The target was a HigA family addiction module antidote protein from Pseudomonadota.

Target sequence: MGRMYNPPHPGETIGEDILPALGLSVTKAAEQLGVTRVALARVIHGKAAISATMARRLEAWLNGPEDGPSAESWLRGQLAYDLRQAEQAPWPRVQPARAARGGASDTRPRAGLQGTTASSGKPSRRERSGRGSKLS

Starting nanobody, numbered sequentially: EVQLVESGGGLVQAGGSLGLSCSASGLTFRGATMGWYRQAPGKQREFVARIFTVFLIDYADTVKGRFTISRDNAKNTVYLQMNSLKPEDTAVYYCSSRRLGGERYWGQGTLVTVSS

Computed backbone of the complex, before any changes:
Amino acid sequence: MGRMYNPPHPGETIGEDILPALGLSVTKAAEQLGVTRVALARVIHGKAAISATMARRLEAWLNGPEDGPSAESWLRGQLAYDLRQAEQAPWPRVQPARAARGGASDTRPRAGLQGTTASSGKPSRRERSGRGSKLS
Amino acid sequence: EVQLVESGGGLVQAGGSLGLSCSASGLTFRGATMGWYRQAPGKQREFVARIFTVFLIDYADTVKGRFTISRDNAKNTVYLQMNSLKPEDTAVYYCSSRRLGGERYWGQGTLVTVSS
Repeated sequence: MGRMYNPPHPGETIGEDILPALGLSVTKAAEQLGVTRVALARVIHGKAAISATMARRLEAWLNGPEDGPSAESWLRGQLAYDLRQAEQAPWPRVQPARAARGGASDTRPRAGLQGTTASSGKPSRRERSGRGSKLS
Repeated sequence: EVQLVESGGGLVQAGGSLGLSCSASGLTFRGATMGWYRQAPGKQREFVARIFTVFLIDYADTVKGRFTISRDNAKNTVYLQMNSLKPEDTAVYYCSSRRLGGERYWGQGTLVTVSS
């Protein structure tokens, strides 16, 4: 997957494959999905990412009963696209992580500078462990 | 009218590889979800892999990283490449097809036997 030249935005398959197979307009599909026509059109044209919420809607829309793509597969497609797009740019400048030295072992400072900076950001983790949709 | 014909099954030693194919006729292949299921003796049929497009692929946890599903819409064919085969992969493998909103169809199956 990461070796494709220019992987398409996964939302394009909605307009190119899914809507024609179902005989639906964007408007009708948006109604069935419970989203605005504009929101769906942006995904179809690659102007908006497929969010986790949209992926769950797409799974429910197409996978009942258990026959279409999972929400996970939509998100994997979006991940592959996003990463490939980012790889078109030079690596950002980033210092490798270094563990803090033990502050107490450095010990004899009088200054109360221990609270000098908080690192930003906890790592985010998605706890979606690859359990796809139930199948029959 | 719809026909799904599997091929490529056979006997293989553990650790080996085997490629299955499934030819479809009598349906509009583009826009159909194609899949592979398997049934071991005395067990229920279980999901193996499913493909709608090159990006919309799902695998059973027991085969992730070892099996790869792919499709060729020009040949109306879906493939299952099976690597690092284990004796527990022994089963009859069935091709499946379903258009969105339509009926599911099954092939006759092809036997894969993995000896230890």

All structures and changes in binding described here were predicted by computation, not measured.

## Candidate 1: F52L, F55A

Two CDR2 phenylalanines were changed: F52, which rested against target D17 and I18, and F55, which covered target M4, P8 and G77. Predicted binding was weaker. L52 met target I18 and P69, while A55 only grazed its neighbours, suggesting that the smaller pair buried less surface.

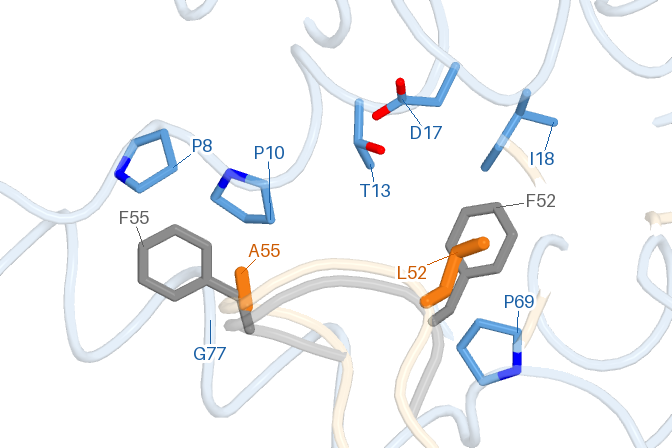
F55A and F52L near target P8, I18 and G77, with old side chains gray, new ones orange and target residues blue. Throughout, dashed lines are the polar contacts of just the one model drawn; only those that persist from model to model count as bonds in the text.

## Candidate 2: R50I

In CDR2, R50 hydrogen-bonded to the backbone of target G68. With isoleucine there, computed binding went down sharply. I50 merely brushed target P65 and E66, the binder shifted, and its F52 left target D17. New hydrogen bonds to target S73 apparently could not compensate for losing arginine's reach and polar tip.

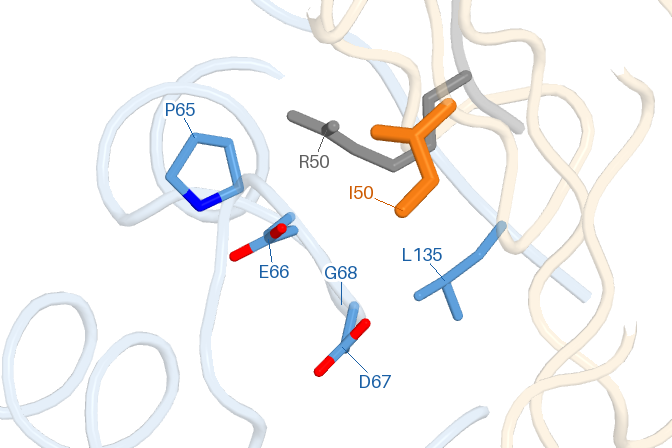
R50I beside target P65, E66 and G68.

## Candidate 3: A32L, L56V, R98K

A32 in CDR1 had no lasting contact, L56 in CDR2 lay against target P69, S73 and W74, and R98 in CDR3 formed a salt bridge with target D67. Predicted affinity was much lower. L32 found no partner and K98 kept the bridge, but V56 lost target W74 and binder F52 lost target D17. Shortening residue 56 was a plausible cause.

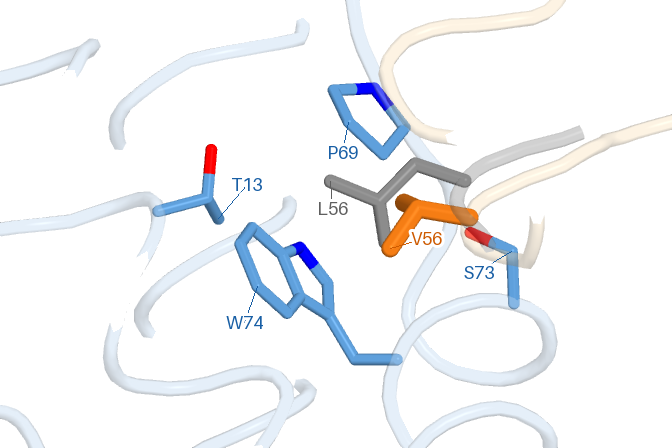
L56V with target P69, S73 and W74.

## Candidate 4: T33N, F52N, R104T

T33 in CDR1 grazed target D67, F52 leaned on target D17 and I18, and R104 in CDR3 made a second salt bridge to D67. The model rated this candidate less likely to bind. N33 and T104 made no lasting contact, and N52 very little. The binder shifted, gaining some CDR2 contacts but breaking the bridge from its R30 to target D17. Lost charge pairing and nonpolar contact may both have mattered.

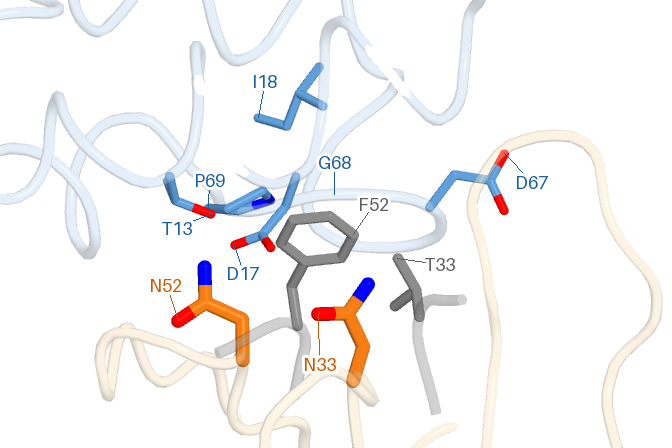
F52N and T33N near target D17, I18 and D67.

## Candidate 5: F52L, L56V

These changes shortened F52, beside target D17 and I18, and L56, beside target P69, S73 and W74. The predicted loss was large. L52 again met I18 and P69, while V56 kept W74 but lost S73. Candidate 1 also carried F52L and suffered less, which cast suspicion on valine's short reach.

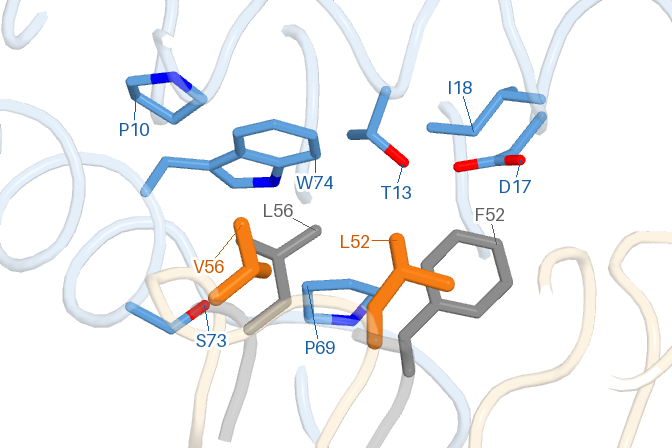
L56V and F52L near target I18, P69 and W74.

## Candidate 6: T53G, F55S, D58H

Within CDR2, T53 lightly touched target T13 and D17, F55 covered target M4, P8 and G77, and D58 hydrogen-bonded to the backbone and side chain of target S70. Predicted binding was far weaker, and the complex could not be modelled reliably. Histidine may have fitted poorly where aspartate accepted hydrogen bonds, but the three effects were inseparable.

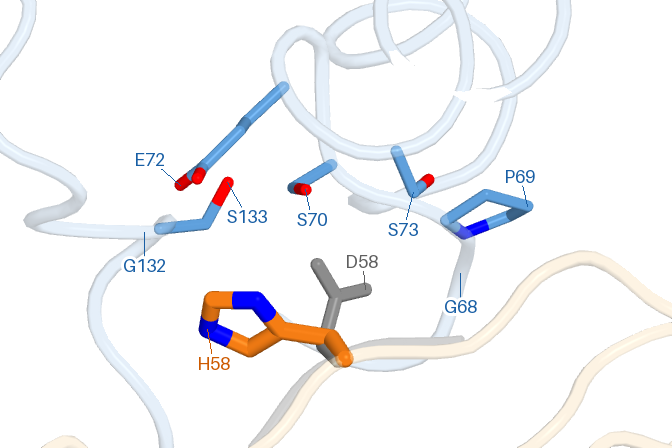
D58H, laid onto the earlier design's pose, near target S70 and S73.

## Candidate 7: T53S, F55A

This pair trimmed T53, at the edge of target T13 and D17, and F55, over target M4, P8 and G77. Computed binding went down. S53 grazed T13, A55 met target P10 and binder V54 reached P8, but binder R50 lost its bond to target G68. In this setting, the new contacts seemed insufficient to offset those given up.

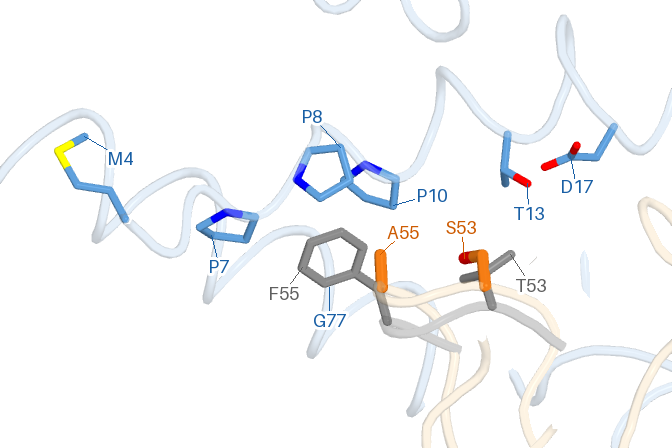
F55A and T53S near target P8, P10 and T13.

## Candidate 8: R99Y

R99 in CDR3, only faintly in contact with target A21, became tyrosine. Predicted affinity was lower. Y99 had no lasting partner, and so small a difference in contacts hardly explained the result. Removing a positive charge near an acidic surface might have contributed.

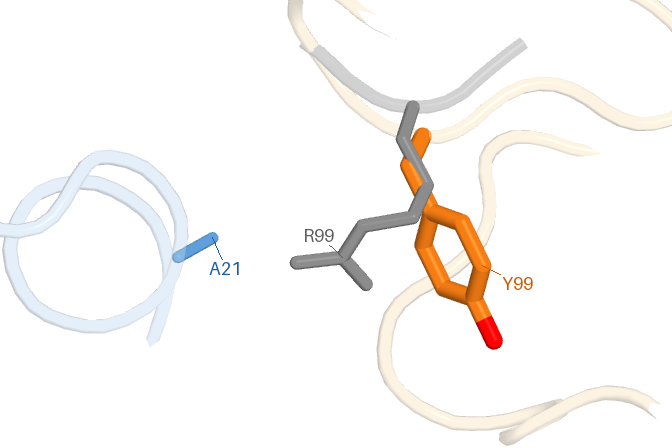
R99Y near target A21.

## Candidate 9: R50F

Phenylalanine replaced R50, the hydrogen-bond donor to target G68. The result was a predicted loss. F50 lay along target D67, G68 and P69, which perhaps explained why it cost less than isoleucine. Neither replacement offered arginine's charge or hydrogen bonding to this acidic loop.

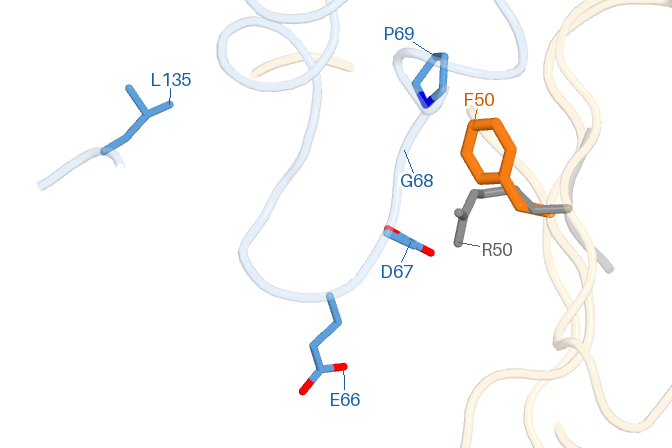
R50F against target D67, G68 and P69.

## Candidate 10: R30F, F52I, F55W

R30 in CDR1 formed a salt bridge with target D17, F52 contacted target D17 and I18, and F55 contacted target M4, P8 and G77. By the model, the candidate was much less likely to bind. No trustworthy arrangement emerged, so the missing bridge and tryptophan's bulk were only possible explanations.

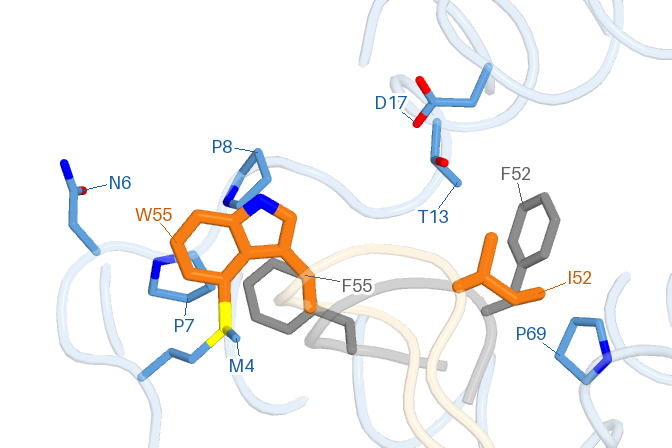
F55W and F52I near target M4, P8 and D17.

## Candidate 11: L56V, R98K

Two conservative changes were paired, at L56, against target P69, S73 and W74, and at R98, bridged to target D67. Computed binding fell steeply. The binder's placement was uncertain, leaving no contacts to interpret. L56V had now accompanied three large predicted losses, though never on its own.

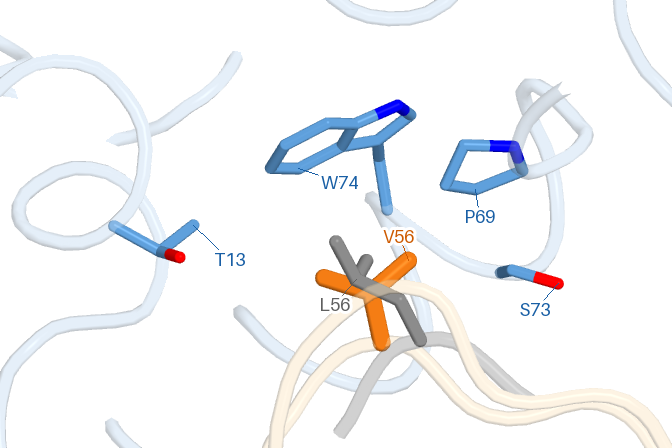
L56V near target P69, S73 and W74.

## Candidate 12: R30Y, G31I, D58V

R30 paired with target D17, G31 in CDR1 skimmed target A21, and D58 hydrogen-bonded to target S70. Predicted affinity was far lower, with no dependable model of the complex. Removing two polar anchors probably hurt, as might restricting a flexible glycine position.

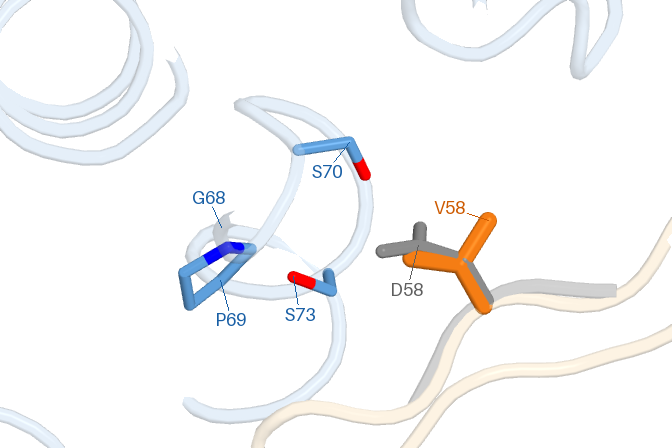
D58V, laid onto the earlier design's pose, near target S70 and S73.

## Candidate 13: T33V, F52L, R98K

T33 grazed target D67, F52 rested on target D17 and I18, and R98 was bridged to D67. Predicted binding was stronger, and this became the working design. V33 brushed target D67 and G68, L52 met I18 and target P69, and K98 preserved the bridge. Leucine plausibly suited those two nonpolar partners, but it had also appeared in losing combinations, and no single change could take the credit.

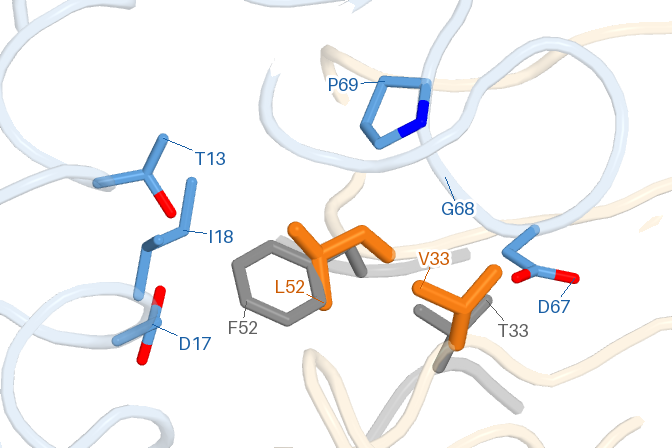
F52L and T33V near target I18, D67 and P69.

## Candidate 14: T53S, K98Y

In the working design, T53 lightly touched target T13 and D17, while K98 paired with target D67. Computed binding went up, and both changes were kept. S53 grazed only T13, Y98 lay against D67 without a salt bridge, and binder R50 lost its hold on target G68. These contacts did not explain the gain, but they suggested that residue 98 needed no charge while binder R104 still paired with D67.

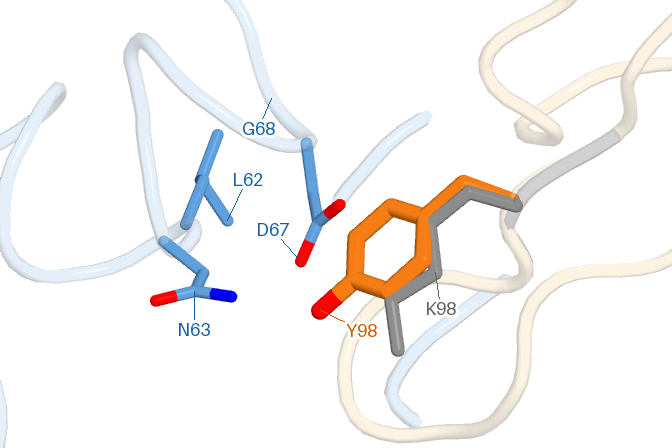
K98Y near target L62, N63 and D67.

## Candidate 15: F55D, L56H

F55 now covered target P8, P10, G77 and A80, and L56 still adjoined target P69, S73 and W74. A large predicted loss followed. The model could not place the binder with confidence. Burying a charge and a polar ring against this largely nonpolar surface was probably costly.

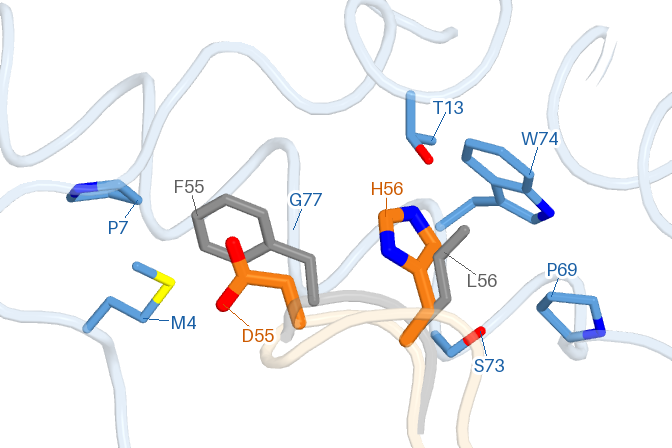
F55D and L56H near target P69, W74 and G77.

## Candidate 16: V33T, G101E

V33, brushing target D67 and G68, reverted to threonine, and G101 in CDR3, skimming target L22, became glutamate. The candidate was much less likely to bind, by the model. T33 remained peripheral and E101 found no partner. Binder R50 regained contact with G68, but binder L100 lost target I18. Replacing glycine may have distorted CDR3, although the reversion could also have contributed.

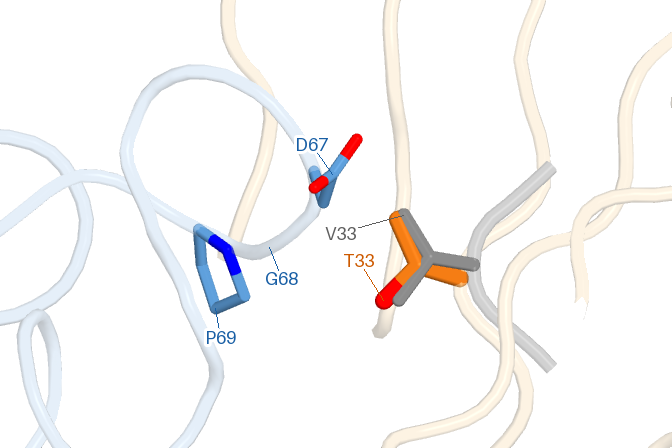
V33T near target D67, G68 and P69.

## Candidate 17: F55Q, L100F, R104K

F55 lay over target P8, P10, G77 and A80, L100 in CDR3 nestled against target I18, L22 and L62, and R104 was bridged to target D67. Predicted affinity was essentially unchanged, and the working design stayed. Q55 hydrogen-bonded to the backbones of P8 and G77, F100 kept leucine's partners and added target P69, and K104 retained the bridge. Each seemed a workable substitute, though gains and losses could have cancelled.

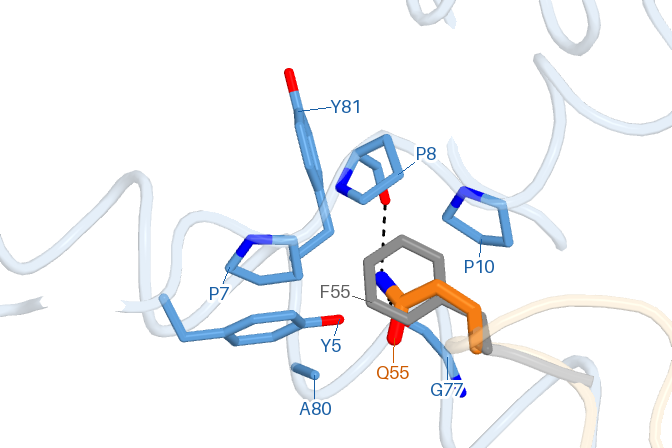
F55Q near target P8, P10 and G77.

## Candidate 18: F55A

Alanine alone replaced F55, whose ring covered target P8, P10, G77 and A80. This brought a predicted gain, and the change was kept. A55 contacted just P10, but binder L52 and S53 both settled against target T13, with S53 adding a hydrogen bond. Removing the ring apparently let CDR2 sit closer. F55A had accompanied predicted losses in candidates 1 and 7, so its value seemed to depend on the other changes already present.

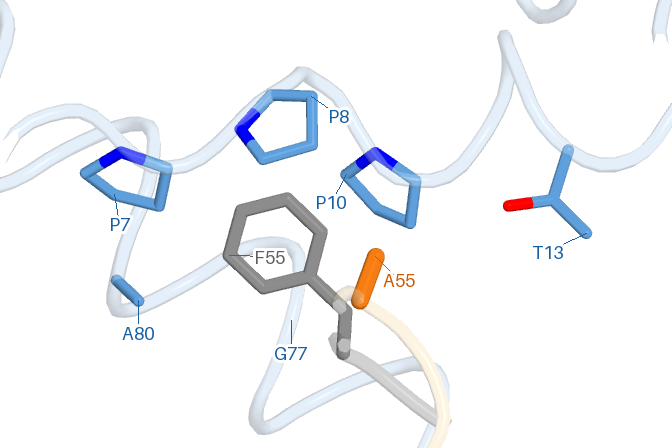
F55A near target P8, P10 and T13.

## What the predictions favored

Candidate 18 was the best design overall, carrying T33V, F52L, T53S, F55A and R98Y. Its interface was modelled with confidence, and its predicted binding was far stronger than the starting nanobody's.

Final sequence: EVQLVESGGGLVQAGGSLGLSCSASGLTFRGAVMGWYRQAPGKQREFVARILSVALIDYADTVKGRFTISRDNAKNTVYLQMNSLKPEDTAVYYCSSYRLGGERYWGQGTLVTVSS

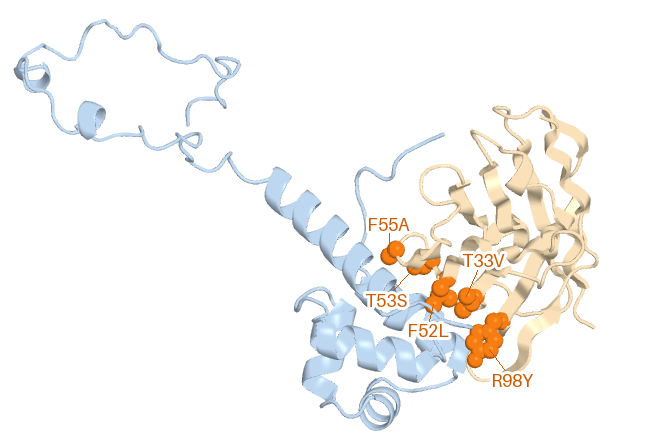
The final complex, with the target pale blue, the binder pale orange and side chains that differ from the start as orange spheres.

The predictions favored a nonpolar core with polar anchors. Binder L52 and L56 covered target T13 and P69, with L52 reaching target I18 and L56 reaching target S73 and W74. Binder 100 suited a large hydrophobic residue against target I18, L22 and L62. With the other changes in place, small side chains at binder 53 and 55 fitted target T13 and P10, while binder V54 met target M4 and P8.

Around this core, positive side chains suited the acidic surface. Binder R30 paired with target E16 and D17, R104 paired with target D67, and R50 hydrogen-bonded to the backbone of target P65 and E66. Binder D58 supplied hydrogen bonds to target S70 and S73, and position 98 accepted an uncharged aromatic ring.

The clearest changes to avoid, each tested alone, were isoleucine or phenylalanine at binder 50 and tyrosine at 99. On the evidence of combined changes, the predictions also disfavored shortening binder L56, replacing R30 or D58, and putting acidic side chains at 55 or 101.